# A nanobody against a Paenibacillus carrier domain

The surface this nanobody covers is largely helical, with exposed hydrophobic side chains bordered by charged ones. It belongs to a carrier domain-containing protein from Paenibacillus. All structures and binding effects described here are computed, and none has been measured.

Target sequence: MTNSTDQALFQTVREAVVTVMKRNVELNENTKLSDEGLDSITTVRLLVQLEKKLSIQFREEDLTLDNFVTISSIMAMLGKYGVTA

Starting nanobody: QVKLQQSGGGLVQPGGSLRLSCAASESIFRLNVMGWYRQAPGNQRELVATIAPNGTKLYADSVKGRFTISRDNAKNTVYLQMNNLEPGDTAVYYCNLLDVADEDSDYDYWGQGTQVTVSS

Folding the sequences together gives this model.
Amino acid sequence: MTNSTDQALFQTVREAVVTVMKRNVELNENTKLSDEGLDSITTVRLLVQLEKKLSIQFREEDLTLDNFVTISSIMAMLGKYGVTA
Amino acid sequence: QVKLQQSGGGLVQPGGSLRLSCAASESIFRLNVMGWYRQAPGNQRELVATIAPNGTKLYADSVKGRFTISRDNAKNTVYLQMNNLEPGDTAVYYCNLLDVADEDSDYDYWGQGTQVTVSS
């Protein structure tokens, strides 16, 4: 976590992940989300949650399962949309 | 109460095509992400494609370029056009409607499934 904007975004994304996983999990930005139970069904739920929480619409070029491997990869994708929290 | 009625599917040779349809009983279809998932024997159910209300699509890498998802909001129907089918596409295909309300994220609606068999 390099600054307060990244930390706020991390917490927002982490909260969305916890919401779709329906259990209390310890996550850092490098945790491989599939190891914690994020599958393709819950990944679709996560992208919808993020669009709602952040008031964005993902472009088709960004909608690939590879962008949802870690919270860090999600944050990198979100940087393209100018999202800070 | 939303119900999803699936149709299409069947047996096809490799290289063939099939079109799957899924009609929703209620107009909430227009506000929700619709999708297709599949499950082969011994495997977990996996994503094939989704389509958002604004028309934005997500495809699994294994089907990109071969499958096309589309929606007809006037008929509350989502379609999956499957071209260049391969034996690895053999599975039961399920239609899905994802309820986008935060508090009710587990209110996914599922069709009953349709078998697609690609046999050499």

Numbering runs sequentially along each chain and follows no antibody scheme. Each mutant is built on the incumbent, the best design so far, and compared with it.

## CDR2 and CDR3 across the target face

Q: What does K57M do in the binder's CDR2?

A: Predicted affinity falls. Lys57 makes a backbone hydrogen bond with target Glu60, whereas methionine only rests against that residue. A positive side chain may suit this acidic neighbor better.

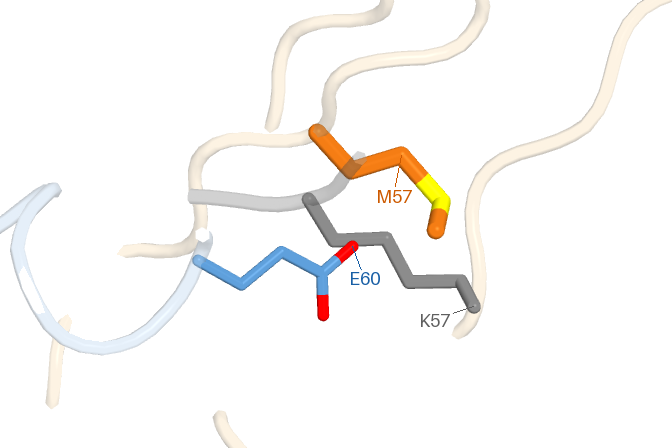
K57M beside target Glu60, with the old side chain gray, the new one orange and target residues blue. Only one of the repeated predictions is pictured each time, with dashes for its possible hydrogen bonds; the text counts only contacts that most of the models share.

Q: How does L98S in CDR3 fare?

A: It lowers predicted affinity. Leu98 lies against target Val44, Arg45 and Val48, and small, polar serine probably cannot cover that patch. The mutant has no reliable pose to confirm this.

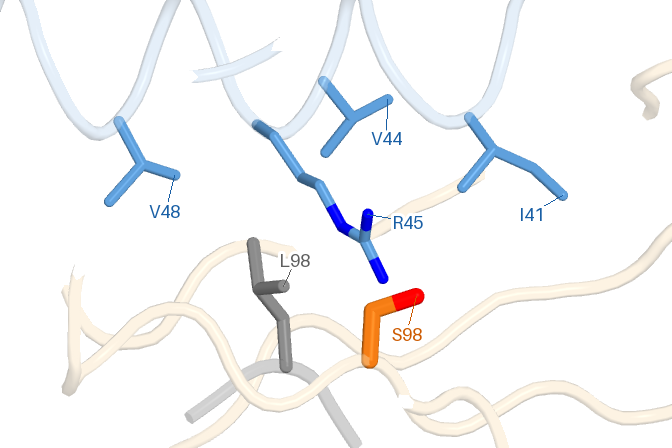
L98S with target Ile41, Val44, Arg45 and Val48.

Q: What follows from K57F in CDR2?

A: Predicted affinity falls sharply, and the placement becomes uncertain. Like methionine, phenylalanine removes the charge near target Glu60, and its rigid ring may be harder to accommodate.

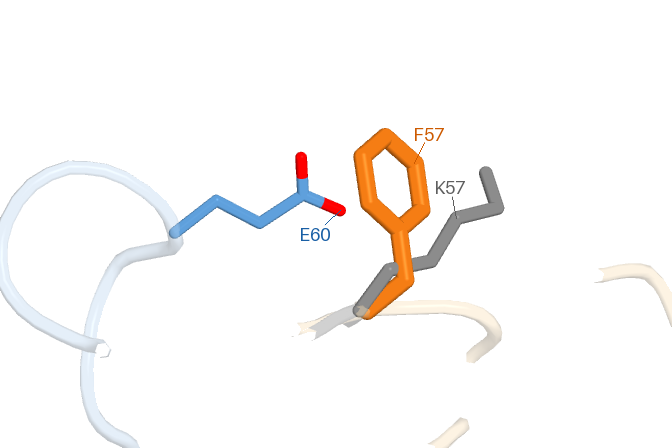
K57F laid onto the earlier pose, beside target Glu60.

Q: What is the effect of S105A in CDR3?

A: Predicted affinity is about the same. Ser105 only grazes target Lys22 and Arg45, and alanine makes no lasting contact, so the hydroxyl seems to contribute little.

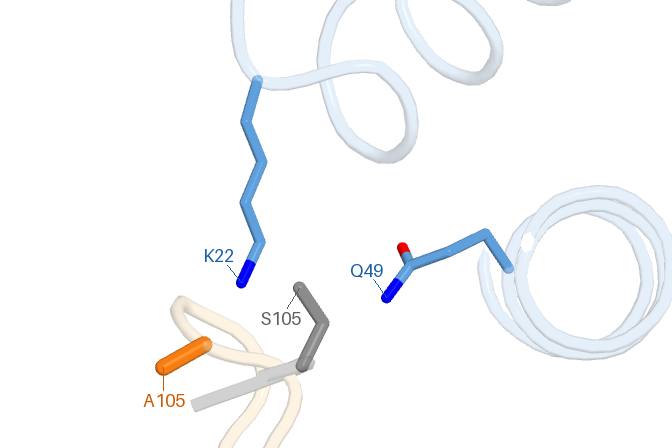
S105A with target Lys22 and Gln49.

Q: How does the binder respond to V100P in CDR3?

A: Predicted affinity drops steeply. Val100 touches target Val48 and forms a backbone hydrogen bond with target Lys52. Proline lacks an amide hydrogen and restricts the loop, either of which could matter, but its pose is unresolved.

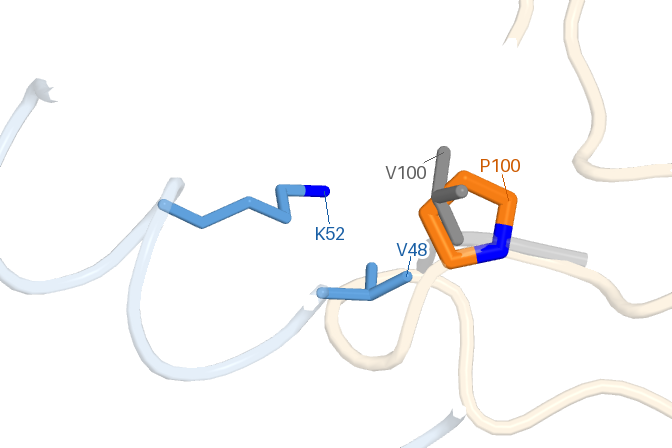
V100P with target Val48 and Lys52.

## The binder's loops at the rim

Q: What happens with N54R in CDR2?

A: Predicted affinity rises, and this mutant becomes the incumbent. Asn54's hydrogen bond to target Gln57 gives way to a backbone hydrogen bond. Binder Thr56 gains a bond to target Glu51 and binder Val33 meets target Val44, while binder Leu47 loses several contacts. The benefit may come from this wider resettling.

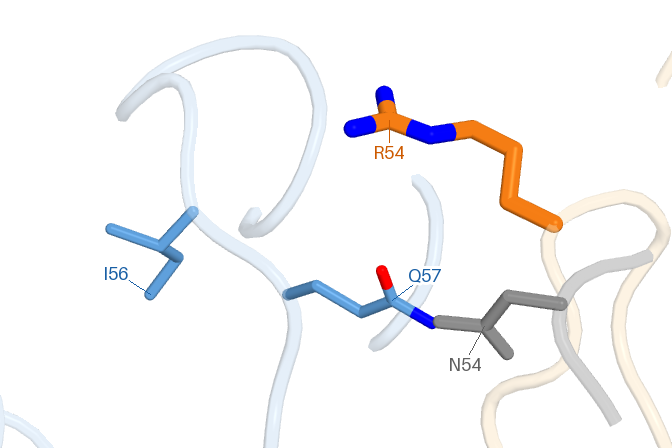
N54R with target Ile56 and Gln57.

Q: What comes of D104Y in CDR3?

A: Predicted affinity rises, so Tyr104 is carried forward alongside Arg54. Aspartate hardly reaches target Lys22, whereas tyrosine makes a backbone hydrogen bond with it and lies against target Thr19. The ring's added surface plausibly helps offset a lost salt bridge between binder Glu103 and target Lys52.

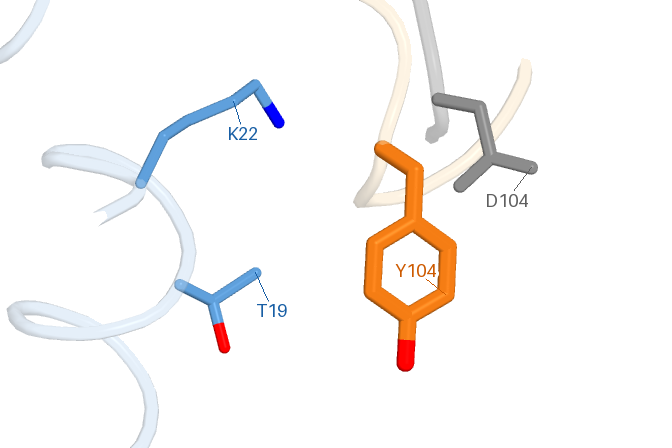
D104Y with target Thr19 and Lys22.

Q: How do V33T in CDR1 and A52R in CDR2 fare together?

A: Predicted affinity falls. Position 33 trades target Val44 for Val48. Where alanine has almost no contact, Arg52 reaches target Leu47 and Leu63 and forms a salt bridge with target Glu51. However, binder Arg54 and Thr56 lose their bonds to target Gln57 and Glu51. Neither substitution can be blamed alone.

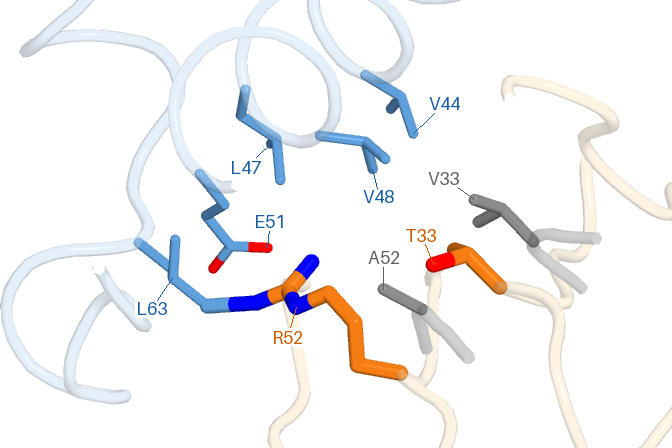
V33T and A52R with target Val44, Leu47, Val48, Glu51 and Leu63.

Q: What does Y107D do in CDR3?

A: Predicted affinity holds roughly steady, and the incumbent stays. Both residues form a backbone hydrogen bond with target Arg45, which may explain why such different side chains serve equally well.

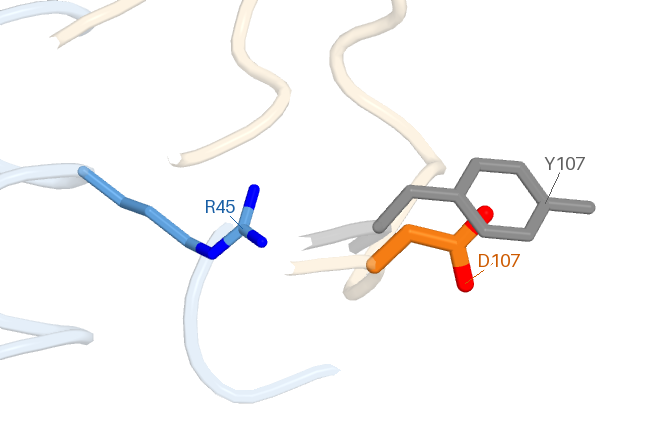
Y107D beside target Arg45.

## Along the CDR2 hairpin

Q: What is the result of T50L in CDR2?

A: There is a large fall in predicted affinity. Thr50 just brushes target Val44, yet leucine leaves the complex without a dependable pose. There may be too little room for a longer side chain.

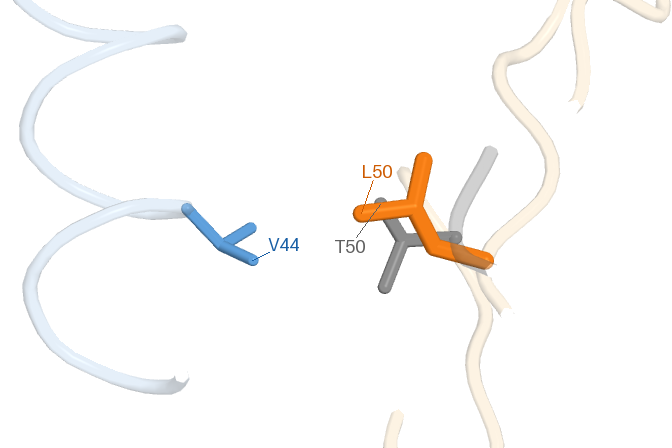
T50L beside target Val44.

Q: What happens when L58I in CDR2 is paired with Y107R in CDR3?

A: Predicted affinity falls a long way. Leu58 contacts target Leu63 and Thr64, while isoleucine contacts target Leu47 and Leu63. Arg107 keeps the backbone bond to target Arg45 but brings like charges close. Altered packing or repulsion could be responsible, and the pair does not separate them.

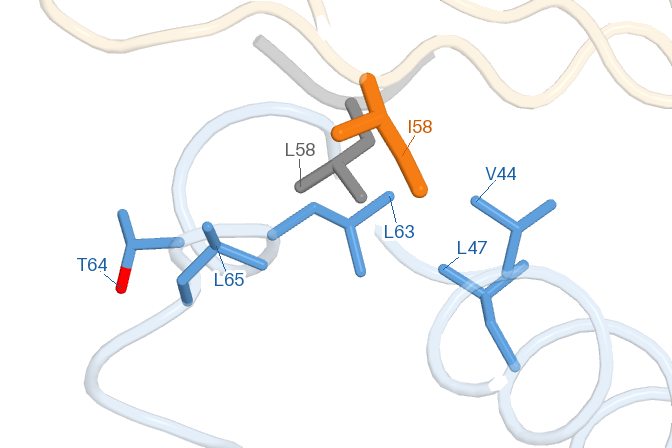
L58I with target Val44, Leu47, Leu63, Thr64 and Leu65.

Q: How does L58K fare on its own?

A: Predicted affinity plunges, and no trustworthy pose emerges. Lysine probably puts a charge where leucine fits snugly against target Leu63 and Thr64.

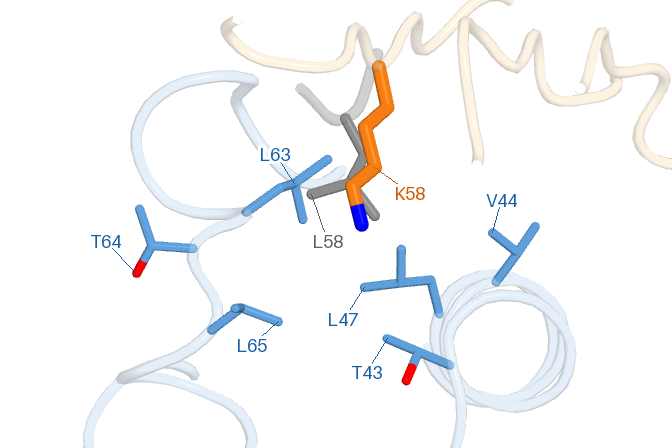
L58K with target Val44, Leu47, Leu63, Thr64 and Leu65.

Q: What does G55R do in CDR2?

A: It greatly lowers predicted affinity. Glycine skims target Gln57 and arginine skims target Glu60, while binder Thr56 and Tyr59 lose packing against target Glu51 and Glu60. These shifts hardly explain so large a fall, though the turn may need glycine's flexibility.

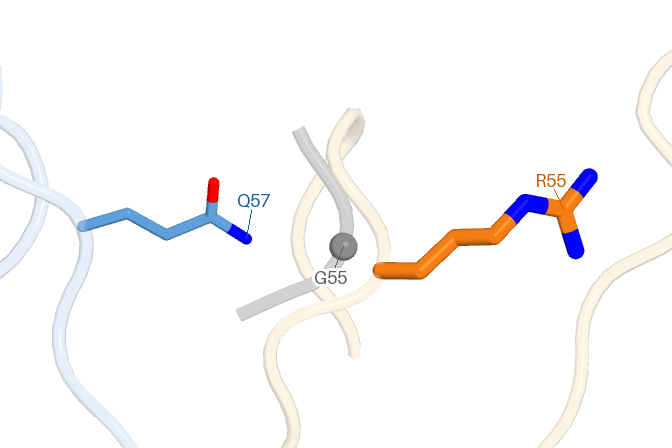
G55R beside target Gln57.

## Around target Val44, Arg45 and Val48

Q: What follows from D106Y in CDR3?

A: Predicted affinity falls sharply. Asp106 rests against target Lys22, and in the starting design it forms salt bridges with target Lys22 and Arg45. Tyrosine lies against target Val20 and Arg45, while binder Arg54 and Thr56 lose their bonds to target Gln57 and Glu51. The bulky ring may unsettle the wider interface.

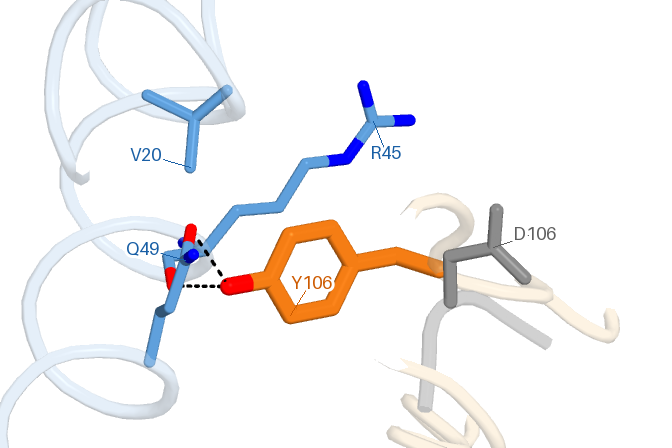
D106Y with target Val20, Arg45 and Gln49, the old binder laid onto the new pose.

Q: How does the binder take L98Y in CDR3?

A: Predicted affinity falls. In the incumbent, Leu98 covers target Ile41, Val44 and Arg45. Tyrosine instead meets target Arg45 and Val48 and hydrogen-bonds to target Gln49. The pose shifts and the same CDR2 bonds break, suggesting that the ring is too large here.

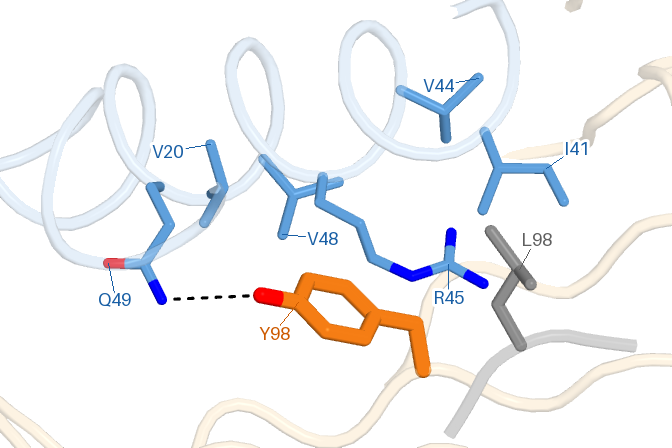
L98Y with target Val20, Ile41, Val44, Arg45, Val48 and Gln49.

Q: What about L98Y together with D106T?

A: This pair also lowers predicted affinity. Tyr98 again leaves target Ile41 and Val44 for Val48, and Thr106 gives up target Lys22 for a faint touch on Gln49. The pose shifts as with L98Y alone, so tyrosine may account for much of the loss.

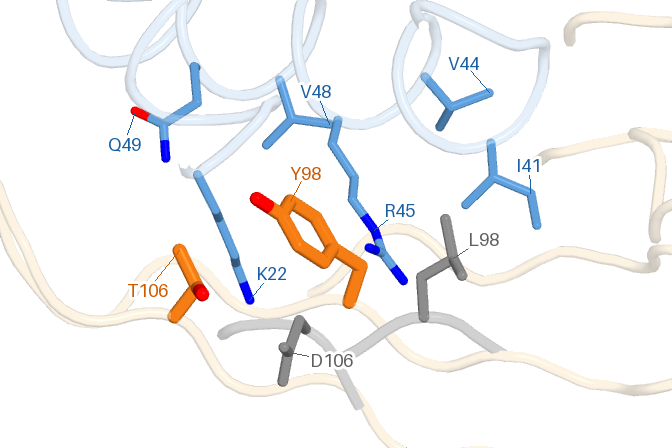
L98Y and D106T with target Lys22, Ile41, Val44, Arg45, Val48 and Gln49.

Q: How do A52T in CDR2 and L98I in CDR3 fare together?

A: Predicted affinity rises, making this mutant the incumbent. Thr52 settles against target Val48, which alanine scarcely reaches, and Ile98 keeps leucine's contacts with target Ile41, Val44 and Arg45. Binder Tyr37 leaves target Ile41 and hydrogen-bonds to Ser40, while binder Asp106 loses its packing on target Lys22. A closer fit is plausible, but neither substitution can be credited separately.

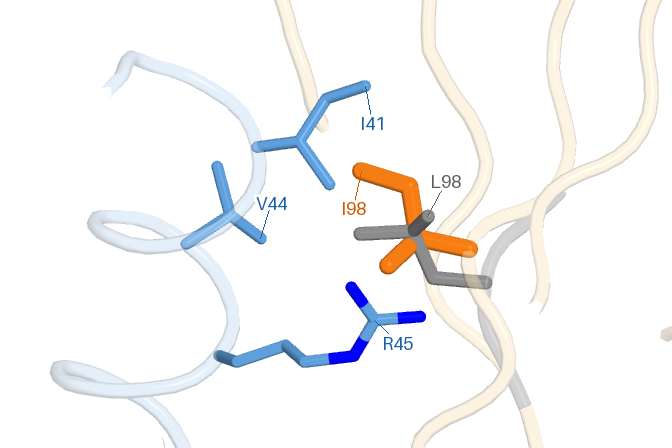
L98I with target Ile41, Val44 and Arg45.

## The interface as a whole

The best design carries A52T, N54R, L98I and D104Y. Its predicted affinity is far above that of the start, and its interface is modelled with confidence.

Best design: QVKLQQSGGGLVQPGGSLRLSCAASESIFRLNVMGWYRQAPGNQRELVATITPRGTKLYADSVKGRFTISRDNAKNTVYLQMNNLEPGDTAVYYCNLIDVADEYSDYDYWGQGTQVTVSS

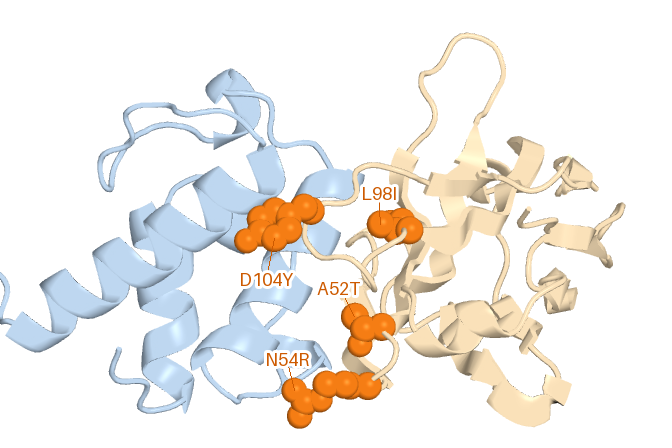
The whole complex, with the target pale blue, the binder pale orange and the side chains that differ from the start as orange spheres.

The predictions favor close, moderately sized cover for target Ile41, Val44, Val48 and the stem of Arg45. On the binder, that means isoleucine or leucine at 98, valine at 33 and 100, and threonine at 50 and 52, with Trp110 against target Ile41. Leucine at binder position 58 suits target Leu63 and Thr64.

At the rim, they favor binder Arg54 bonding to the target's Ile56 backbone and Gln57, Thr56 bonding to target Glu51, and Tyr104 against target Thr19 and Lys22. Binder Lys57, Gly55 and Asp106 are best kept, while position 105 tolerates alanine and 107 tolerates aspartate.

The predictions disfavor serine or tyrosine at binder position 98, proline at 100, leucine at 50, lysine at 58, methionine or phenylalanine at 57, arginine at 55 and tyrosine at 106. They also argue against new contacts that come at the cost of CDR2's hydrogen bonds to target Glu51 and Gln57.